# Single replacements in a nanobody modelled against a DUF234 protein

The target is a DUF234 domain-containing protein from Cecembia lonarensis, and the sequence shown may cover just one domain.

Target sequence: MKEIITRDFSTYSGRMLEDYFIQKVKTEKKYNLIGTYWEKNNQNEIDIVAVNELKKTVLFAEVKRQKKNISLEKLKYKSLHLQKQFEGYSFTFKAFGMEDM

The site centres on a strand running from Asn32 to Trp38, with nearby loops and helices that carry Lys26, Leu82 and Gln85. The binder is a nanobody (VHH) of 122 residues.

Starting binder sequence: QVQLQESGGGLVQAGDSLRLSCTTSGSVSIIQTTGWFRQAPGEEREFGASIETGGFLLYADSVKGRFTISRDNAKNTVYLQMNSLKAEDTAVYYCAAKVKGVLMREEEIDYWGQGTQVTVSS

This is the structural model for those sequences.
Amino acid sequence: MKEIITRDFSTYSGRMLEDYFIQKVKTEKKYNLIGTYWEKNNQNEIDIVAVNELKKTVLFAEVKRQKKNISLEKLKYKSLHLQKQFEGYSFTFKAFGMEDM
Amino acid sequence: QVQLQESGGGLVQAGDSLRLSCTTSGSVSIIQTTGWFRQAPGEEREFGASIETGGFLLYADSVKGRFTISRDNAKNTVYLQMNSLKAEDTAVYYCAAKVKGVLMREEEIDYWGQGTQVTVSS
């Protein structure tokens, strides 16, 4: 039997988890612009939007403690407004959770 | 017609923070995206950060994590919060506004401010 690691990631704020994955995306050196999309009513929030203007690609990503709570289909729907702003670009959708750390 | 007025520049020490402001006047409702460019001595003007009316925030990779862009719609003012400043952040910072689009390419900017100097001494 293995003892469960006592460190509990429940003490991380959601912002700290998002910042971790933003830095991870930056270290990939694939994107020249990195941003977020949120509205005041929080209905169409997207945690990470990374853009490569040269290759015309956009990454849309969501971050949650439990990756299973992320619907890529919902993420695709939430990004429709931005997709119209990036005409001619190709889009990638990713889910990040604590298991991806 | 739209006018942009920057404020908040100055001389600070490395590691300090500074907040720039850009107040928009005139036909403000026509603007989709407002943001910041900077130009260090002898260099080309480069994109820093932008905020779009729909809530899309975008940063150059080089400043993401240290700079935060925000907006106060009641004051028609966009802010650039600059933390952990380094000597390499020394530049003239320009407010820029674009009527249509979310990407702020320098040649497509519709309105420019006059610029505010930020100097970071080491």
């Amino acid at each position: 039997m293995k003892e469960i690691i006592t460190r509990d990631f429940s003490t991380y704020s959601g912002r700290m988890l998002e910042d971790y994955f933003i830095q991870k995306v930056k270290t990939e050196k694939k994107y020249n612009l990195i941003g977020t999309y949120w509205e005041k009513n929080n209905q169409n929030e997207i945690d990470i939007v990374a853009v490569n203007e040269l290759k015309k690609t956009v990454l849309f990503a969501e971050v949650k403690r439990q990756k299973k709570n992320i619907s890529l289909e919902k993420l695709k729907y939430k990004s429709l407004h931005l997709q119209k702003q990036f005409e001619g670009y190709s889009f990638t959708f990713k889910a990040f959770g604590m298991e991806d750390m | 017609q739209v006018q942009l007025q920057e404020s908040g520049g100055g001389l600070v020490q490395a590691g300090d923070s500074l907040r720039l402001s850009c107040t928009t006047s005139g036909s403000v409702s026509i603007i989709q995206t407002t943001g910041w460019f900077r130009q260090a001595p002898g260099e080309e003007r480069e994109f820093g950060a932008s905020i779009e009316t729909g809530g899309f925030l975008l940063y150059a990779d080089s400043v993401k994590g240290r700079f935060t862009i925000s907006r106060d719609n009641a004051k028609n003012t966009v802010y650039l919060q600059m933390n952990s400043l380094k000597a390499e952040d020394t530049a003239v910072y320009y407010c820029a506004a674009k009527v249509k689009g979310v990407l702020m390419r320098e040649e497509e900017i519709d309105y420019w401010g006059q610029g505010t100097q930020v100097t970071v001494s080491s």

Residues are numbered sequentially along each chain, not by an antibody scheme. The binder's CDR2 pairs with the target strand through backbone hydrogen bonds, while CDR3 rests against target Gln85 and Phe86. All structures and binding outcomes here are computed predictions, and none comes from an assay. Each mutant is made from, and compared with, the best design so far, initially the starting binder.

## 1. Binder position 59

The first mutant has tryptophan in place of Tyr59, a CDR2 residue whose backbone hydrogen-bonds to that of target Ile34. Predicted affinity is essentially unchanged, so tyrosine stays. Tryptophan keeps the bond and lies against target Gly35, while binder Phe56 picks up target Thr36. The larger ring seems to be accommodated without benefit.

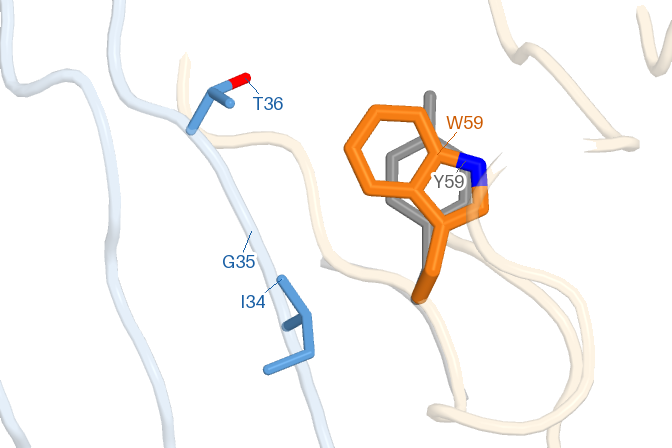
Tryptophan in place of binder Tyr59 near target Ile34, Gly35 and Thr36, with the old side chain gray, the new one orange and target residues blue. Throughout, dashed lines are the polar contacts of just the one model drawn; the text follows the consensus of the predictions, so the two can differ.

## 2. Binder position 103

In CDR3, this mutant has tyrosine in place of Leu103, which sits against target Phe86. The modelled interaction gets much weaker, and leucine is retained. Tyrosine still meets Phe86, reaches target Leu33 and hydrogen-bonds to target Glu53, but binder Val102 loses its contact with Phe86. The bulkier ring may push its neighbour out of position.

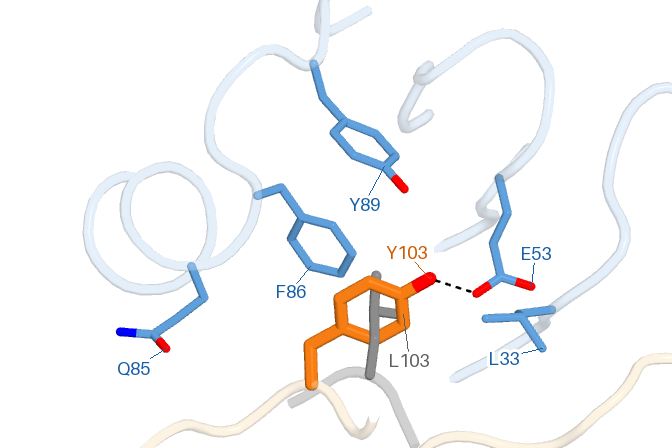
Tyrosine in place of binder Leu103, with target Leu33, Glu53 and Phe86.

## 3. Binder position 58

Next comes phenylalanine in place of Leu58, a CDR2 side chain in contact with target Leu33. This replacement is expected to reduce affinity sharply and is dropped. The mutant cannot be placed reliably on the target, leaving its contacts unknown. A rigid ring may be too large for the space beside the strand.

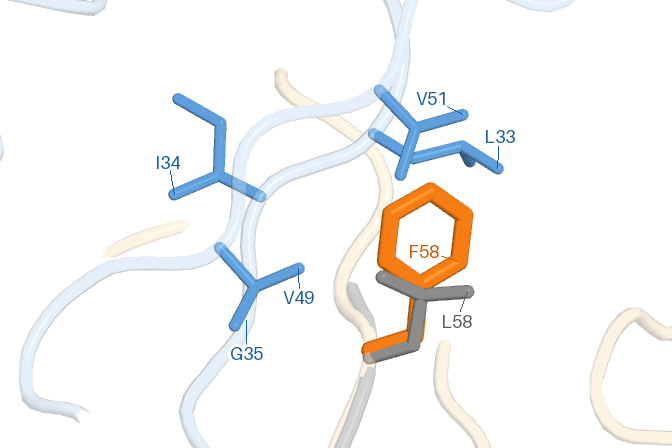
Phenylalanine in place of binder Leu58, overlaid on the earlier design's pose near target Leu33, Val49 and Val51.

## 4. Binder position 102

Here the replacement is threonine in place of Val102, which nestles against target Gln85 and Phe86 from CDR3. Predicted affinity is far lower, so valine remains. Threonine hydrogen-bonds to Gln85 but gives up the close packing. Because the two side chains are similar in shape, the likely cost is a hydroxyl where the aromatic ring of Phe86 suits a methyl group.

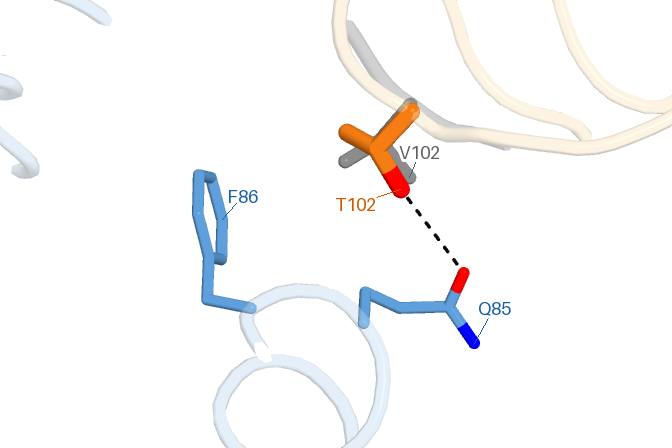
Threonine in place of binder Val102, with target Gln85 and Phe86.

## 5. Binder position 55

This mutant carries threonine in place of Gly55, a CDR2 residue that pairs backbone to backbone with target Trp38. The modelled interaction holds steady, and glycine is kept. Threonine preserves the pairing and adds contact with Trp38, suggesting room for a small, uncharged side chain but little reward.

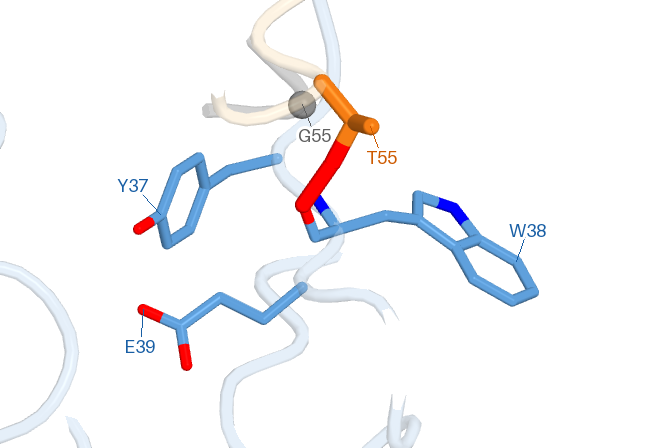
Threonine in place of binder Gly55, with target Tyr37, Trp38 and Glu39.

## 6. Binder position 56

The replacement is leucine in place of Phe56, which extends from CDR2 into a hydrophobic pocket formed by target Tyr37, Val49, Leu82 and Phe86. It is predicted to boost binding, and the mutant becomes the best design so far. Leucine touches the same residues, so the contacts alone do not explain the gain. A somewhat smaller, more flexible side chain may fill the pocket with less strain.

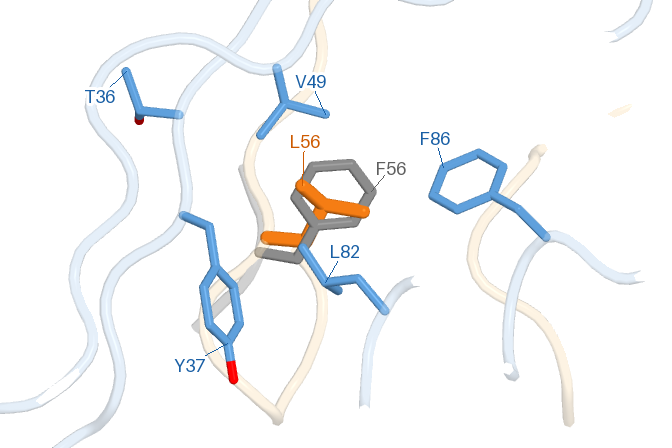
Leucine in place of binder Phe56, with target Tyr37, Val49, Leu82 and Phe86.

## 7. Binder position 59

With Leu56 carried forward, this mutant has arginine in place of Tyr59, the backbone partner of target Ile34. Predicted affinity is lower, and the replacement is set aside. The pairing survives, and target Glu53 gains a contact with binder Leu103 and a salt bridge to binder Arg105. However, binder Lys64 loses its hydrogen bond to target Lys26. A charge may be poorly suited to this stretch of the strand.

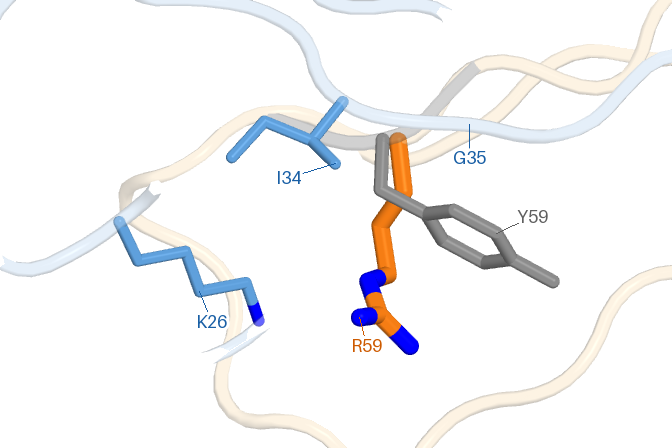
Arginine in place of binder Tyr59, with target Lys26, Ile34 and Gly35.

## 8. Binder position 54

In CDR2, the mutant has leucine in place of Gly54, which only grazes target Tyr37, Trp38 and Glu39. No real change in affinity is expected, so glycine stays. Leucine reaches target His81, a contact that is probably too peripheral to matter.

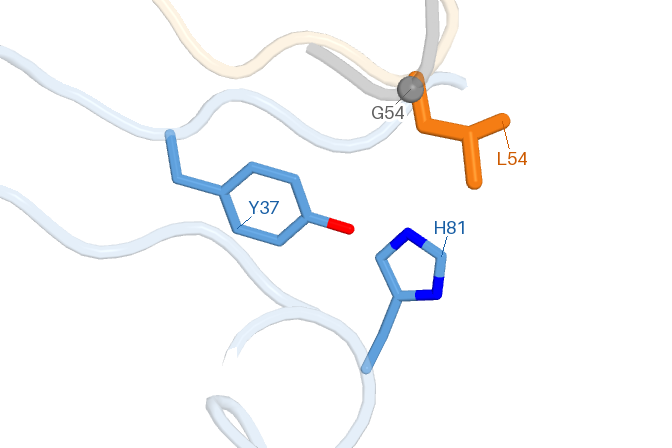
Leucine in place of binder Gly54, with target Tyr37 and His81.

## 9. Binder position 56

This mutant has tyrosine in place of Leu56, the occupant of the pocket lined by target Tyr37, Val49, Leu82 and Phe86. The modelled interaction gets far weaker, and leucine remains. No dependable binding geometry emerges. Since phenylalanine is accommodated here, tyrosine's hydroxyl is the likely problem, adding length and polarity in a nonpolar space.

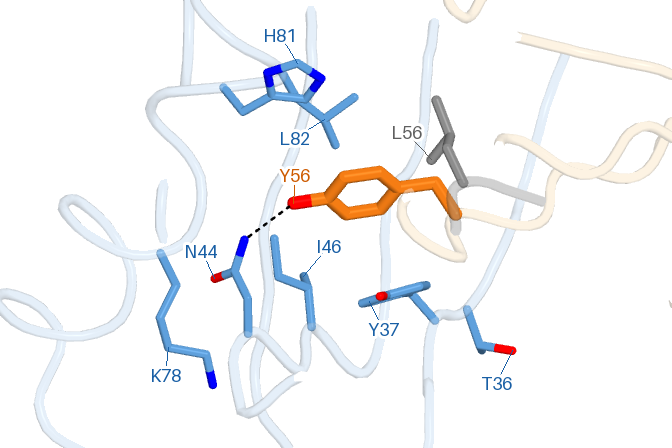
Tyrosine in place of binder Leu56, with target Tyr37, His81 and Leu82 among the surrounding residues.

## 10. Binder position 56

The same target pocket is now offered threonine in place of Leu56. This is predicted to diminish binding greatly and is not adopted. The mutant's position on the target is uncertain, but threonine is plausibly too short and polar to take over leucine's packing.

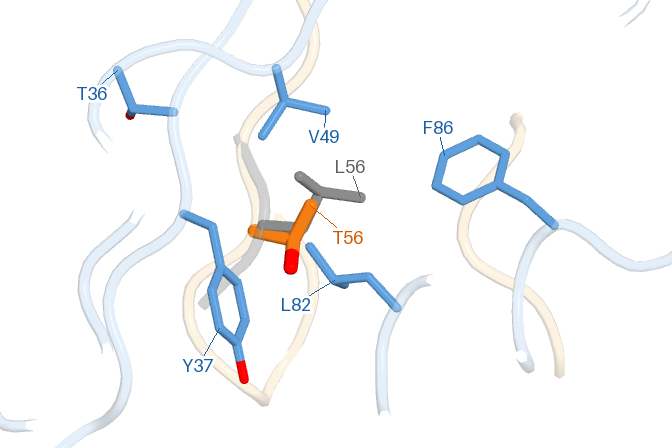
Threonine in place of binder Leu56, superimposed on the earlier design's pose with target Tyr37, Val49, Leu82 and Phe86.

## 11. Binder position 54

Here the mutant has asparagine in place of Gly54, on the fringe of target Tyr37, Trp38 and Glu39. Predicted affinity stays level, and glycine is retained. Asparagine merely brushes the same residues. Together with the leucine mutant, this suggests that the side chain here matters little.

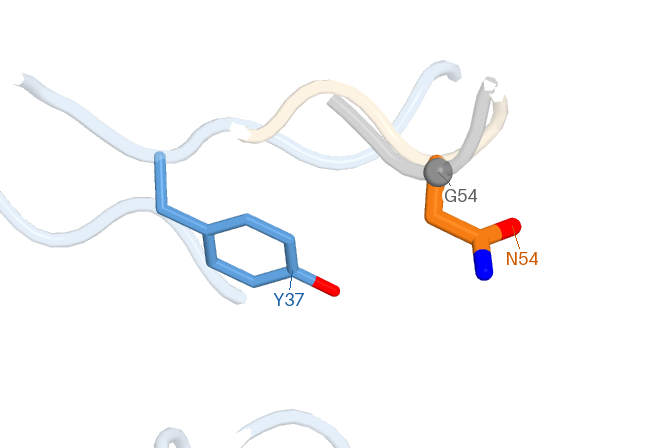
Asparagine in place of binder Gly54, beside target Tyr37.

## 12. Binder position 55

The replacement is aspartate in place of Gly55, whose backbone bonds to target Trp38. It is expected to reduce affinity and is discarded. The bond persists and binder Leu103 gains contact with target Glu53, so the contacts offer no clear explanation. Threonine is tolerated here, which points to the charge, perhaps because target Glu39 lies close by.

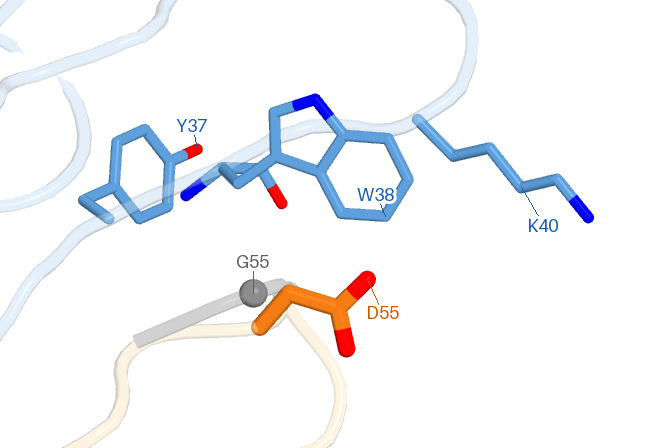
Aspartate in place of binder Gly55, with target Tyr37, Trp38 and Lys40.

## 13. Binder position 56

This mutant has glycine in place of Leu56, which contacts target Tyr37, Val49, Leu82 and Phe86. Predicted affinity is much lower, so leucine is kept. The modelling yields no trustworthy arrangement of the complex. Glycine presumably leaves the pocket empty and may also loosen CDR2.

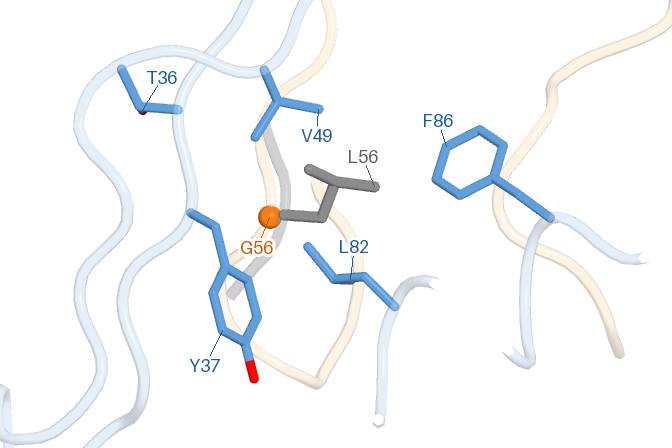
Glycine in place of binder Leu56, shown on the earlier design's pose with target Tyr37, Val49, Leu82 and Phe86.

## 14. Binder position 59

Next is aspartate in place of Tyr59, which pairs with the backbone of target Ile34. The modelled interaction gets weaker, and tyrosine stays. The pairing holds and binder Leu103 reaches target Glu53, but the adjoining framework loosens. Binder Asp61 loses its packing against target Lys26 and its backbone bond to target Asn32, and binder Lys64 loses its bond to Lys26. Charge of either sign appears unwelcome at position 59.

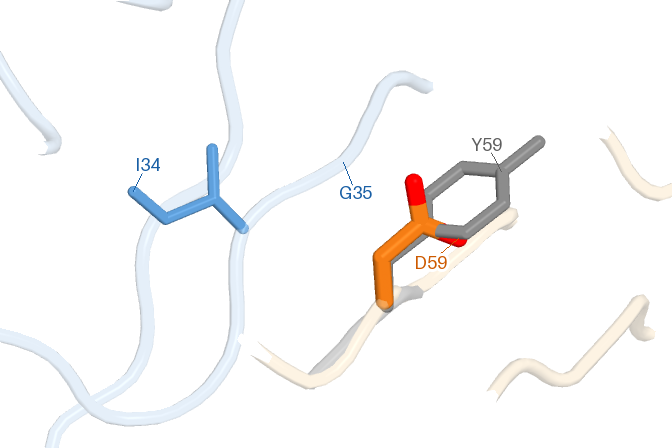
Aspartate in place of binder Tyr59, with target Ile34 and Gly35.

## 15. Binder position 57

This CDR2 mutant has arginine in place of Leu57, which engages target Thr36 through a backbone hydrogen bond. Predicted affinity is higher, making it the best design so far. Arginine keeps that bond, lies along target Trp38, hydrogen-bonds to the Trp38 backbone and forms a salt bridge with target Glu39.

Elsewhere, binder Arg71 also forms a salt bridge with Glu39, the backbone of binder Gly54 bonds to target Asn42, and binder Leu103 meets target Glu53. Binder Lys64 loses its bond to target Lys26. The gain probably reflects a long side chain that can cover an aromatic ring while bringing positive charge to an acidic residue.

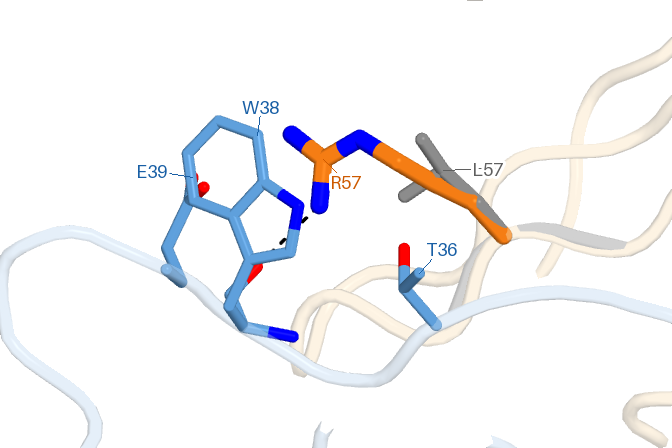
Arginine in place of binder Leu57, with target Thr36, Trp38 and Glu39.

## 16. Binder position 55

With Leu56 and Arg57 both present, this mutant has arginine in place of Gly55, the backbone partner of target Trp38. The replacement is predicted to diminish binding and is not kept. Arg55 maintains the pairing, contacts target Tyr37, Glu39 and His81, and hydrogen-bonds to His81. Binder Glu52 also bonds to His81, and binder Lys64 regains target Lys26.

However, binder Arg57 loses its salt bridge to Glu39 and its bond to the Trp38 backbone, and binder Gly54 releases target Asn42. The neighbouring arginines may compete for the same patch.

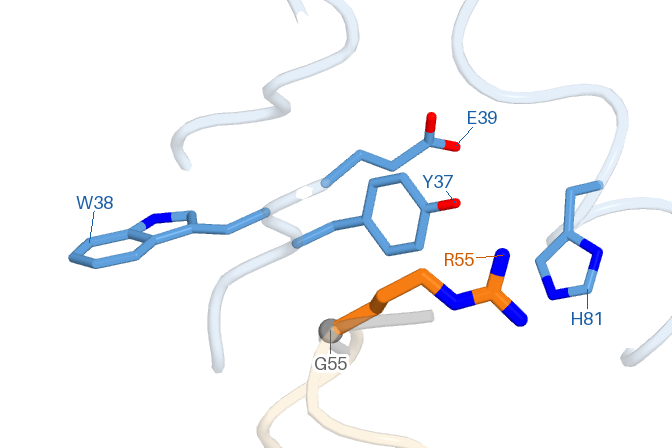
Arginine in place of binder Gly55, with target Tyr37, Trp38, Glu39 and His81.

## 17. Binder position 105

In CDR3, the mutant has lysine in place of Arg105, which makes only glancing contact with target Glu53 and Tyr89. The modelled interaction is about as strong as before, so arginine remains. Lysine just skims Glu53, and either basic residue seems adequate at this edge.

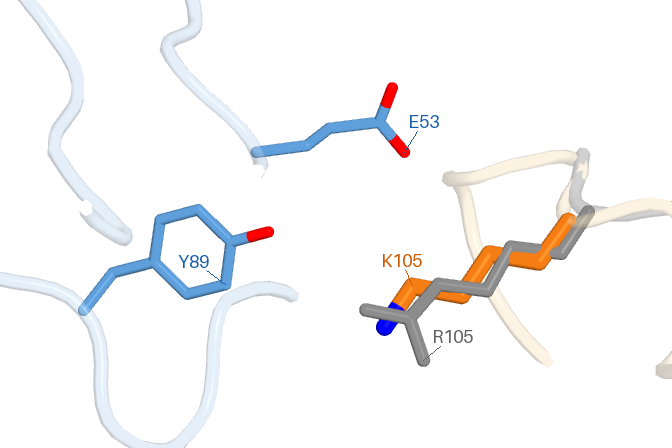
Lysine in place of binder Arg105, with target Glu53 and Tyr89.

## 18. Binder position 58

This mutant has valine in place of Leu58, which rests on target Leu33. A large drop in affinity is expected, and leucine is retained. Valine loses the Leu33 contact and scarcely reaches target Ile34 and Gly35. With phenylalanine also disfavored, the site appears to need leucine's particular length and shape.

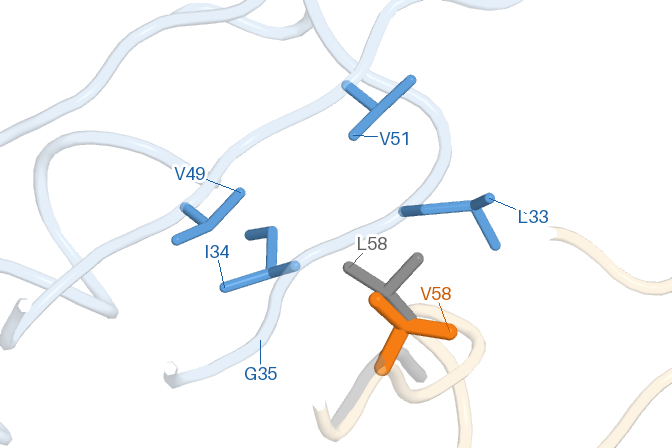
Valine in place of binder Leu58, with target Leu33, Ile34 and Gly35.

## 19. Binder position 59

The replacement is leucine in place of Tyr59, which is bonded to the backbone of target Ile34. Predicted affinity is much the same, and tyrosine stays. The bond is preserved, and binder Asp61 gains packing against target Asn32. An aromatic ring thus seems unnecessary here if the side chain remains largely nonpolar.

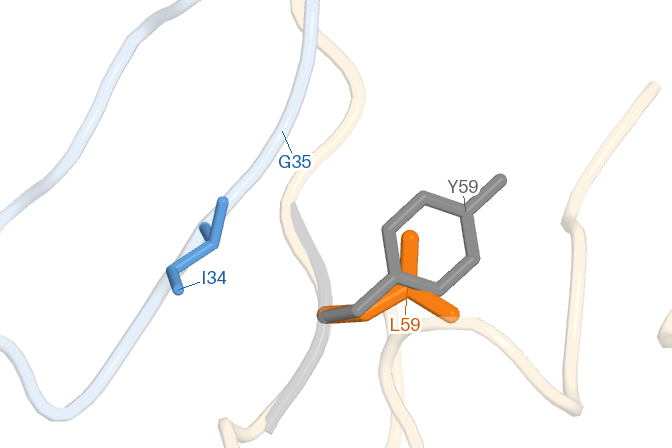
Leucine in place of binder Tyr59, with target Ile34 and Gly35.

## What the predictions favor

The best design overall has leucine in place of Phe56 and arginine in place of Leu57. Its predicted affinity is far higher than that of the starting binder, and its interface is modelled with confidence.

Final binder sequence: QVQLQESGGGLVQAGDSLRLSCTTSGSVSIIQTTGWFRQAPGEEREFGASIETGGLRLYADSVKGRFTISRDNAKNTVYLQMNSLKAEDTAVYYCAAKVKGVLMREEEIDYWGQGTQVTVSS

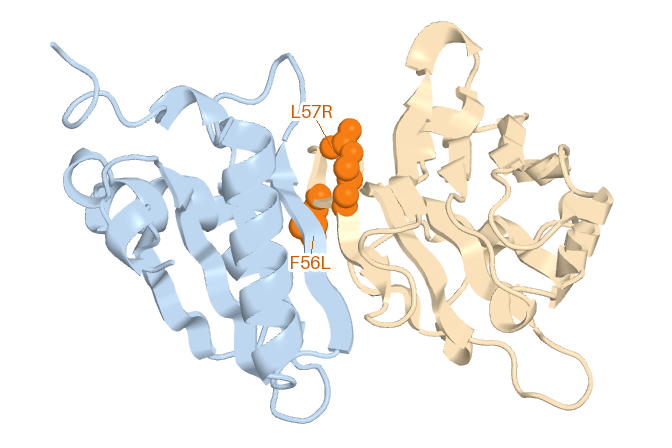
The whole final complex, with the target pale blue, the binder pale orange and the side chains that differ from the start as orange spheres.

The predictions favor a binder that pairs the backbone of positions 55, 57 and 59 with target Trp38, Thr36 and Ile34, and anchors that pairing with closely fitted nonpolar side chains. Leucine is preferred at binder position 56, in the pocket of target Tyr37, Val49, Leu82 and Phe86, and at 58, against target Leu33. Binder Val102 and Leu103 cover target Phe86. Arginine at binder position 57 suits target Trp38 and Glu39.

Binder position 55 does best with glycine or threonine and 59 with an uncharged, largely hydrophobic residue, while 54 and 105 tolerate the replacements tried without gain. The predictions argue against charge at 55 or 59, short or polar residues at 56, larger or smaller ones at 58, and hydroxyl-bearing ones at 102 or 103, even where these add a hydrogen bond.